A binder for this site on FlgD, the basal-body rod modification protein from Sphingomonadales, faces helices, strands and loops on which nonpolar side chains mingle with polar ones. The chemical problem is to shield the oily patches from water without leaving polar groups unpaired. All structures and binding changes here come from computation, and none is confirmed by experiment.

The target sequence is: MTVTATNNNGTTTYVGSADNLTQNSNGVTQKSLAQTDFLTLLTAQLKSQDPFNPMDNADLVAQMATISNTSGIAEMNKSLQSISDAVSGSRINDAASWIGRSMLVKSNVAAPDAQGNYAGQLTLDANATALSVDLIDGNGNTVKTIDLGARPAGDTSFYWNGKDDAGNYVAGQPLQVKVRGATPTEVDTWASIAAVQSPADGSQAKLITPLGSFSPSQAIKLT

The starting design, a 90-residue minibinder, is: MSEEQKEAFLKALEYESIRSAFIQLFGVETVEDLERYLEENKNIKLFAPEQPPKPDGTQLVLIILVDVETGDLWVMIVNVKTGRPKGVLN

Predicted starting complex, target first:
Amino acid sequence: MTVTATNNNGTTTYVGSADNLTQNSNGVTQKSLAQTDFLTLLTAQLKSQDPFNPMDNADLVAQMATISNTSGIAEMNKSLQSISDAVSGSRINDAASWIGRSMLVKSNVAAPDAQGNYAGQLTLDANATALSVDLIDGNGNTVKTIDLGARPAGDTSFYWNGKDDAGNYVAGQPLQVKVRGATPTEVDTWASIAAVQSPADGSQAKLITPLGSFSPSQAIKLT
Amino acid sequence: MSEEQKEAFLKALEYESIRSAFIQLFGVETVEDLERYLEENKNIKLFAPEQPPKPDGTQLVLIILVDVETGDLWVMIVNVKTGRPKGVLN
């Protein structure tokens, strides 16, 4: 039952779901209507929320209890409580804190960051006298060659701002890293974290990047 | 969830990294498939609280997907107007 059981006039006009995902239009089912109203109300409560200052889980639980009493749907209480627990401020805040950061991961593919930059690291086991990096598109064309010159053994960084010699932005896709002048023992590239999967079972978060999903322990460096 | 928020979420799925994550979770390949999947699988809920617009007019929305049976979460931050995920160029 929606909060619009309202002036107790028993409005049955709410036959659609808030998200059009679960609603049965032929009958006002208490489960479907209460679920729709809860999601609508929860969304409204979260609208003003700063991603870095999420609503306290206790506030969500209290509002969920109010909605349940108003709706009269006891069978939905488990589902509503699970939603309230899952949107707890700490889990959301922890997950959101990763987004926008970058991680250095083992990969021979470089993806641009939000500003179009490509960056990575090569690990050399010997000095190189004429080191360079080719960034190659999916058709095998070299999009950019980064000339690094002489580099000692150890870690060496490479960087490209994603623009051609005329200053025009010409790349926005992942590019394969091919190294000439040495055979590095490891190639690492920076990947921006765009999304986070937070498993409830206590396993590590999955940090979702244009290069794929990585656990935090796979980061060689973090920004 | 407003129609603008739904459109922002669906546009975010056009980015390969985001779509790949949802392929793993939901076994879907297109935006239309995701809409059908969510309609058929009532244990996955979406919440999209908005932030106030920044001084430059940019407005972000926090997209949260929840499996209410397991408690698993997926979180991303996207531009309300374009659907562009934070941290992704195109």

Mutations always refer to the binder, and each trial builds on the best design so far.

Trial 1 changes serine 17 to alanine, glutamate 39 to tyrosine and lysine 45 to phenylalanine, and the calculation disfavors it. Position 17, in helix 2, still meets target Pro210, and position 39 remains off the interface. Position 45, in strand 1, trades target Gln35 and Leu39 for Phe38, Met64 and Ile83. These seem suitable neighbors for a ring, but the binder shifts and its Lys86 loses target Ile99.

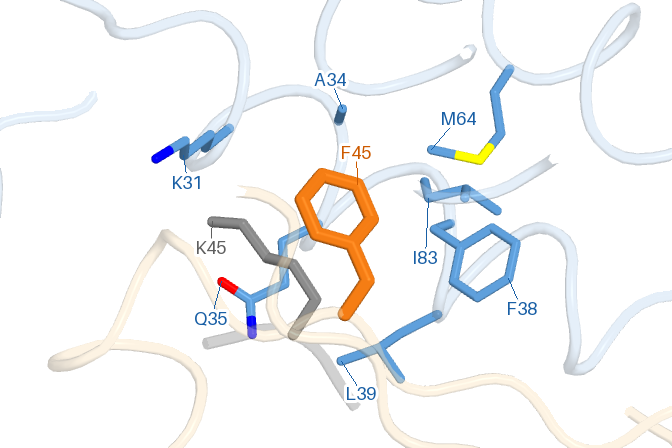
Lysine 45 to phenylalanine near target Gln35, Phe38, Leu39, Met64 and Ile83, with the old side chain gray, the new one orange and target residues blue. The close-ups each come from a single predicted structure, whose polar contacts are dashed; the description keeps to bonds found in a majority of the models.

Trial 2, tryptophan 74 to glutamine, is predicted to diminish binding greatly. The indole, on strand 3, lies against target Gln197, and without it no reliable complex emerges. Its broad, flat face probably supplies packing that a flexible amide cannot.

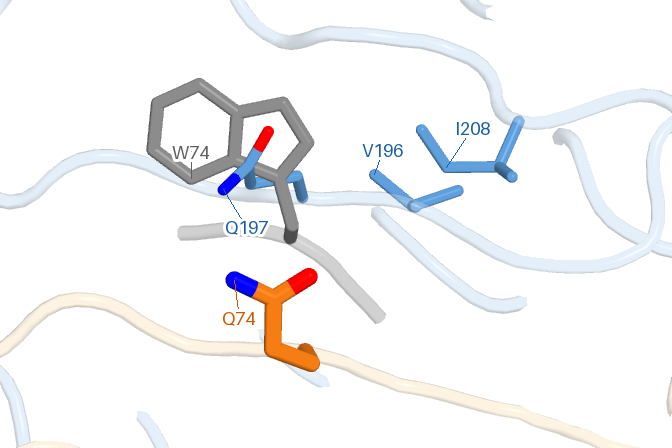
Tryptophan 74 to glutamine, with target Val196, Gln197 and Ile208.

Trial 3 combines glutamine 51 to tyrosine, glycine 71 to tyrosine and methionine 76 to tryptophan, and underperforms badly in silico. Originally, Gln51 touches target Pro51, the Gly71 backbone hydrogen-bonds to target Arg91, and Met76 meets target Ala195. The variant's placement is uncertain; the added rings may crowd the interface, though none can be singled out.

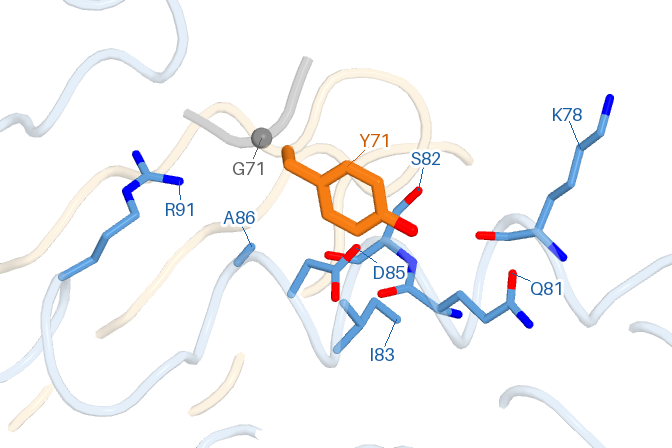
Glycine 71 to tyrosine, overlaid on the earlier pose near target Ser82, Ala86 and Arg91.

Trial 4 changes lysine 6 to arginine, tryptophan 74 to arginine and leucine 89 to histidine, and is expected to reduce affinity sharply. Lys6 has no lasting contact to lose, but Trp74 covers target Gln197 and the loop residue Leu89 nestles among target Pro112, Ala114, Gly116 and Tyr169. No dependable arrangement results, and given trial 2, losing the indole could suffice.

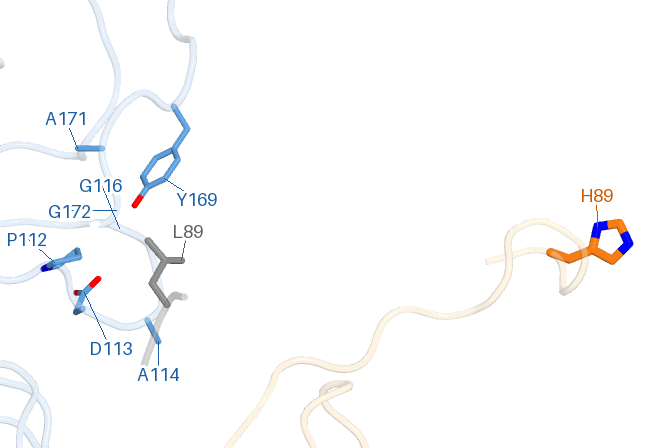
Leucine 89 to histidine, overlaid on the earlier pose near target Pro112, Ala114 and Tyr169.

In trial 5, leucine 73 to glutamate is strongly disfavored by the calculation. This strand 3 leucine rests against target Ala86, Arg91 and Ser198, and pairs with the Ser198 backbone. The variant cannot be placed reliably, suggesting that the nearby arginine does not compensate for burying a carboxylate.

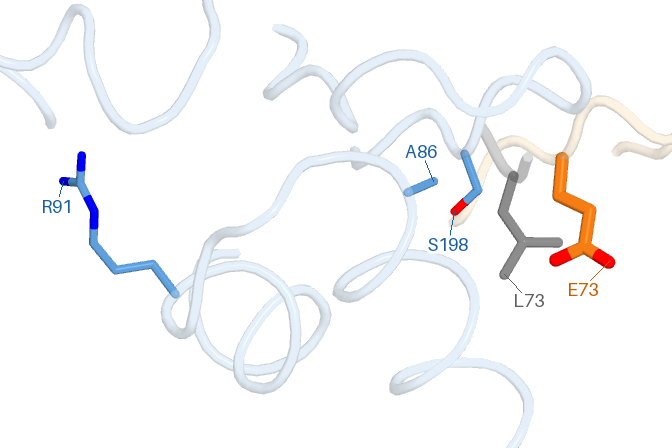
Leucine 73 to glutamate, with target Ala86, Arg91 and Ser198.

Trial 6, valine 66 to serine, brings a large predicted drop in binding. The strand 2 valine touches target Ala86, whereas serine hydrogen-bonds to target Ser82 in a different binding arrangement. That bond appears to be a poor exchange for nonpolar packing against the helix.

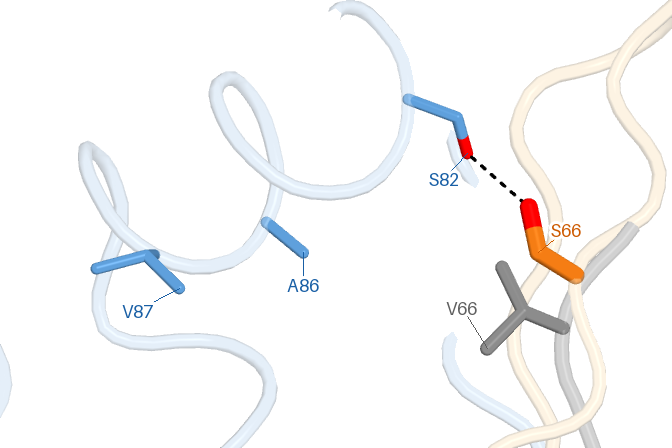
Valine 66 to serine, with target Ser82, Ala86 and Val87.

With valine 75 to tyrosine, trial 7 underperforms severely in silico. Valine fits against target Ala95, Ala96 and Ile99 while its backbone pairs with target Val196. Tyrosine yields no trustworthy complex, probably because its ring is too large for this space.

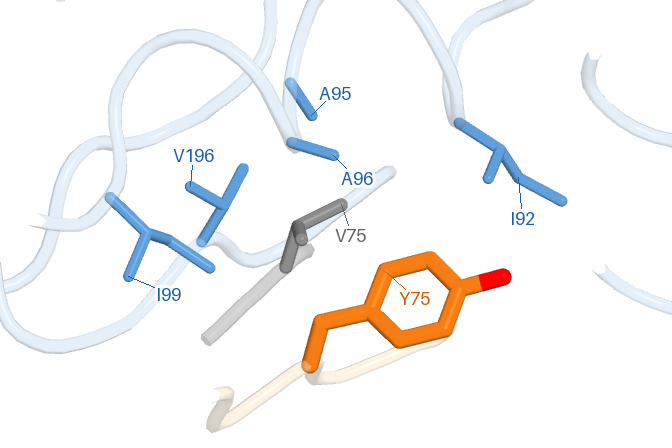
Valine 75 to tyrosine, with target Ala95, Ala96, Ile99 and Val196.

Trial 8 changes serine 17 to lysine, leucine 46 to alanine and leucine 73 to alanine, and is expected to reduce affinity. Position 17 stays against target Pro210, and position 46 has no lasting contact either way. Ala73 keeps the backbone bond to target Ser198 but gives up the leucine's packing, a plausible source of the loss, although the binder also shifts.

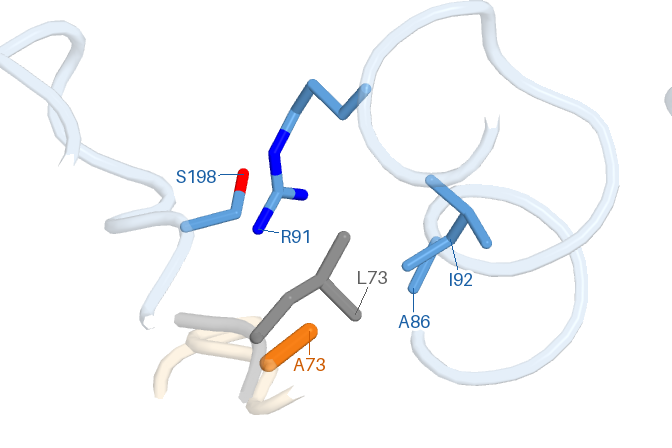
Leucine 73 to alanine, with target Ala86, Arg91, Ile92 and Ser198.

Trial 9 combines glutamate 35 to glycine, glutamate 39 to arginine and isoleucine 64 to valine, and is predicted to boost binding. Positions 35 and 39, in helix 3, have no persistent target partner before or after, and the smaller Val64 in strand 2 still meets target Ile92. The binder moves somewhat, but these contacts do not explain the gain. All three mutations are carried forward.

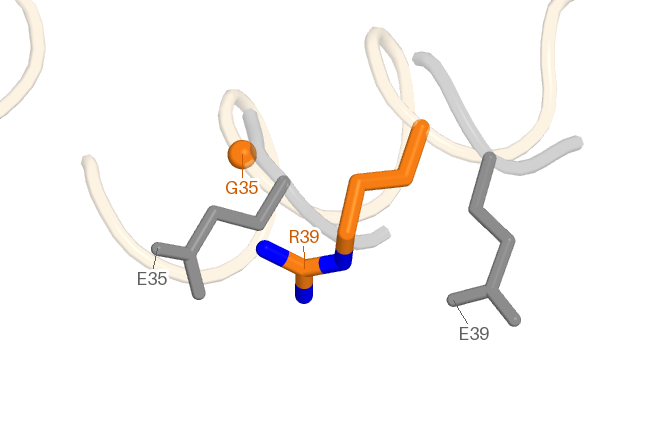
Glutamate 39 to arginine and glutamate 35 to glycine, with the old binder overlaid on the new pose and no target residue close enough to draw.

Trial 10, with methionine 1 to tyrosine, glutamate 50 to leucine and leucine 73 to valine, is disfavored by the calculation. Tyr1 gains a hydrogen bond to target Gln45, while position 50 loses its glancing contact with target Asn53 through Asp56. In the shifted complex, Val73 retains target Ile92 and the backbone pairing but no longer rests against target Arg91 or Ser198. Leucine's reach may matter, though this trial does not isolate it.

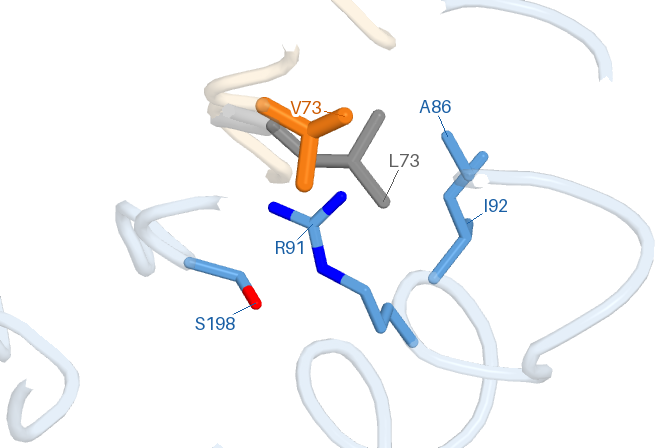
Leucine 73 to valine near target Arg91, Ile92 and Ser198, with the old binder overlaid on the new pose.

Trial 11, lysine 42 to proline, is predicted to diminish binding substantially. Neither residue holds a target contact from this loop, yet the binder shifts. Proline restricts the backbone and removes its amide hydrogen, so it may distort the approach to strand 1.

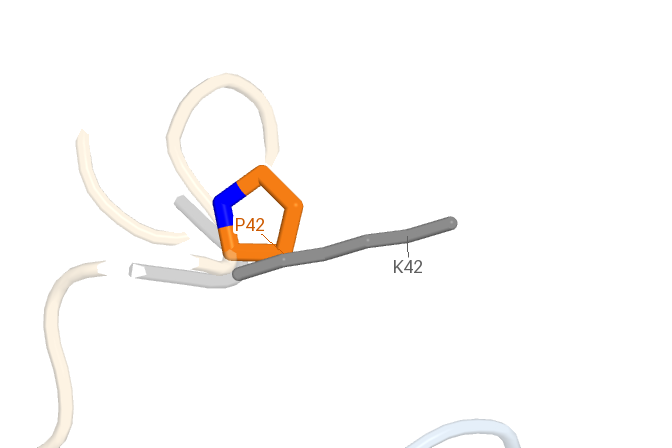
Lysine 42 to proline, with the old binder overlaid on the new pose and no target residue in range.

In trial 12, serine 17 to tyrosine outperforms the best design so far in silico. Serine touches only target Pro210; tyrosine spans target Asp113, Ala114, Ser192 and Ala194 as the binder adopts a different orientation. The ring probably bridges the target's loop and strand, covering surface beyond serine's reach. Tyr17 is carried forward.

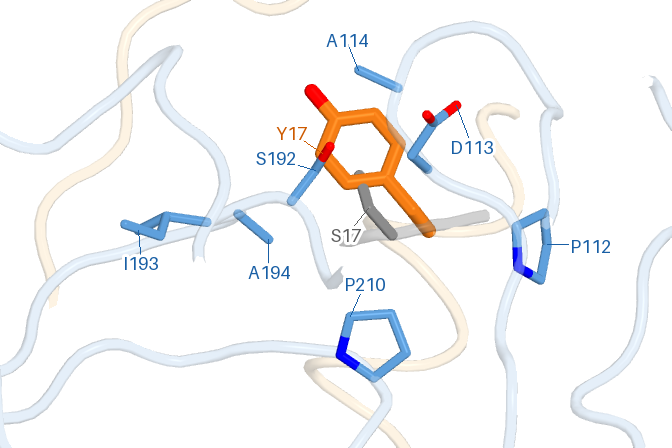
Serine 17 to tyrosine near target Asp113, Ala114, Ser192, Ala194 and Pro210, with the old binder overlaid on the new pose.

Trial 13 changes tyrosine 17 to methionine, glycine 27 to leucine and leucine 89 to serine, and is expected to reduce affinity greatly. Met17 keeps target Ala114 and Ala194 and gains Pro210, but loses Asp113 and Ser192. Position 27 stops grazing target Ala5, and position 89 releases target Gln115. Binder Ile18 and Ala21 also lose contacts, so a loosened helix 2 may outweigh packing gained elsewhere.

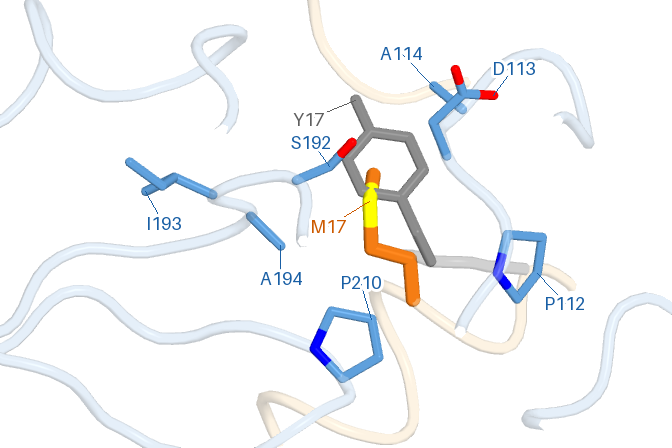
Tyrosine 17 to methionine, with target Asp113, Ala114, Ser192, Ala194 and Pro210.

Trial 14, combining glutamate 16 to leucine, tyrosine 37 to phenylalanine and asparagine 43 to glutamate, is heavily disfavored by the calculation. Glu16 in helix 2 lies against target Pro112 and Gly172, whereas leucine finds no lasting partner in a rearranged complex. Positions 37 and 43 remain off the interface, but indirect effects from them cannot be excluded.

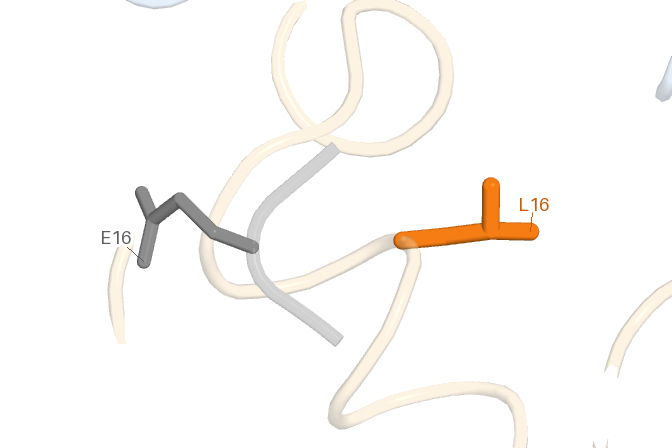
Glutamate 16 to leucine, with the old binder overlaid on the new pose and no target residue near enough to show.

Trial 15 makes lysine 42 to proline in the Tyr17 design, and underperforms by a wide margin in silico. The position again lacks target contacts, and the binder docks differently, consistent with an effect on its own loop geometry.

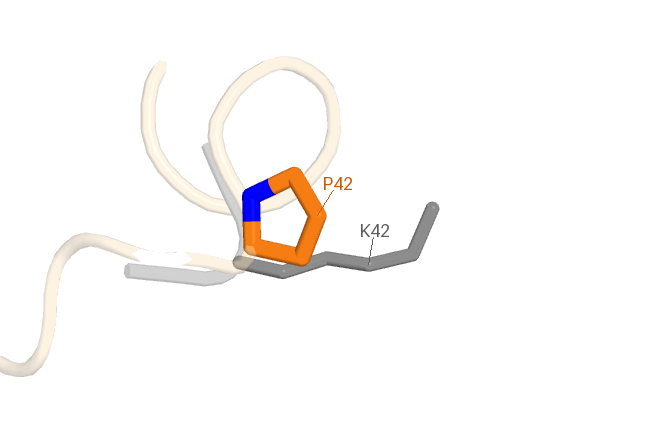
Lysine 42 to proline, with the old binder overlaid on the new pose and no target residue close by.

Trial 16 changes tyrosine 17 to phenylalanine, glutamate 29 to proline and lysine 45 to glutamine, leaving predicted binding about the same. Phe17 retains target Ala114, Ser192 and Ala194 and exchanges Asp113 for Pro210. Pro29 brushes target Leu41, position 45 loses target Met55, and binder Val64 leaves target Ile92. The ring at 17 may matter more than its hydroxyl, though offsetting effects are possible. The Tyr17 design is retained.

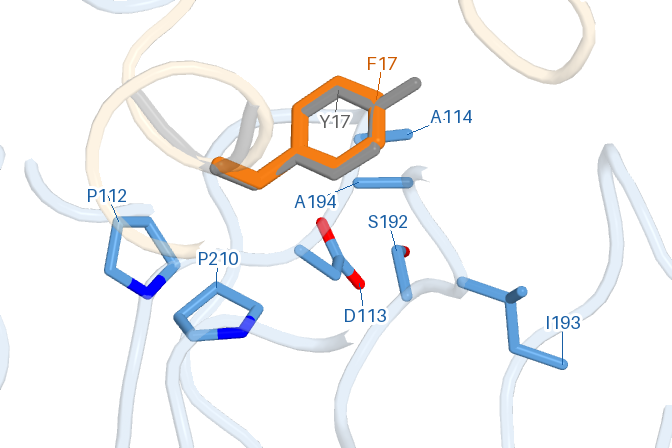
Tyrosine 17 to phenylalanine near target Ala114, Ser192, Ala194 and Pro210, with the old binder overlaid on the new pose.

Trial 17 combines glutamine 24 to methionine, tyrosine 37 to phenylalanine and lysine 42 to proline, and is predicted to diminish binding sharply. Gln24 in helix 2 hydrogen-bonds to the backbone of target Thr209 and Gly212; methionine merely touches Gly212 in an altered arrangement. Positions 37 and 42 have no lasting contacts. The lost bonds may contribute, but Pro42 alone already causes a large predicted loss.

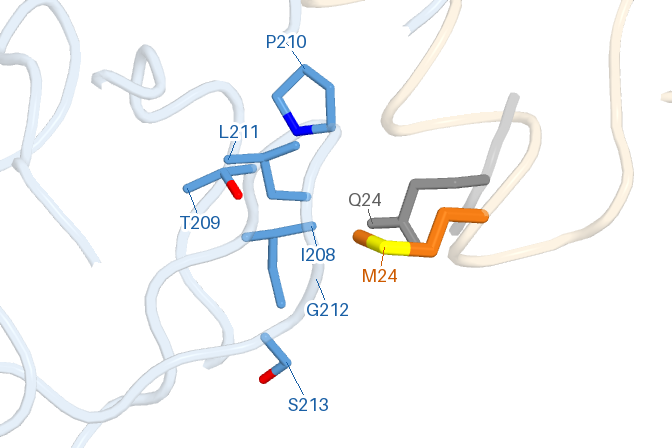
Glutamine 24 to methionine, with target Thr209, Pro210 and Gly212.

The best design overall comes from trial 12 and carries Tyr17, Gly35, Arg39 and Val64. It far outperforms the start in silico, and its interface is modelled with confidence.

Its sequence is: MSEEQKEAFLKALEYEYIRSAFIQLFGVETVEDLGRYLRENKNIKLFAPEQPPKPDGTQLVLIVLVDVETGDLWVMIVNVKTGRPKGVLN

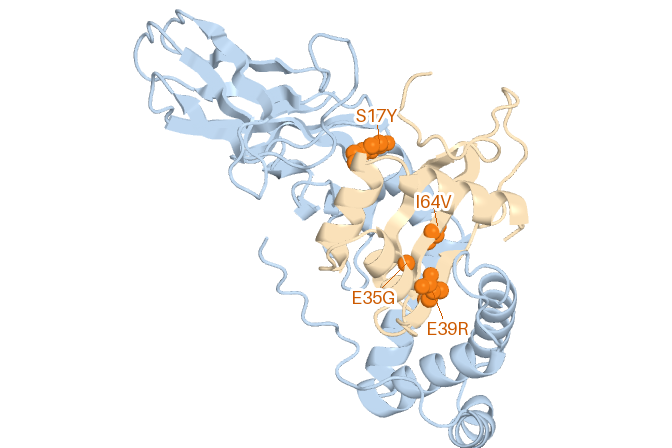
The final complex, with the target pale blue, the binder pale orange and side chains that differ from the start as orange spheres.

The predictions favor a binder whose strand 3 pairs with the backbone of target Val196 and Ser198, presenting leucine at 73, tryptophan at 74 against target Gln197 and Ile208, and a compact valine at 75 against target Ile92, Ala95 and Ile99. Strand 2 appears to need a nonpolar residue at 66 facing the target helix around Ile83. On helix 2, the calculations favor an aromatic ring at 17 between target Ala114 and Ala194, and more tentatively the retention of Glu16 and the backbone-binding amide of Gln24. They argue against glutamate and probably shorter side chains at 73, glutamine or arginine at 74, a bulky ring at 75, serine at 66, and proline at 42, even though that position makes no lasting contact with the target.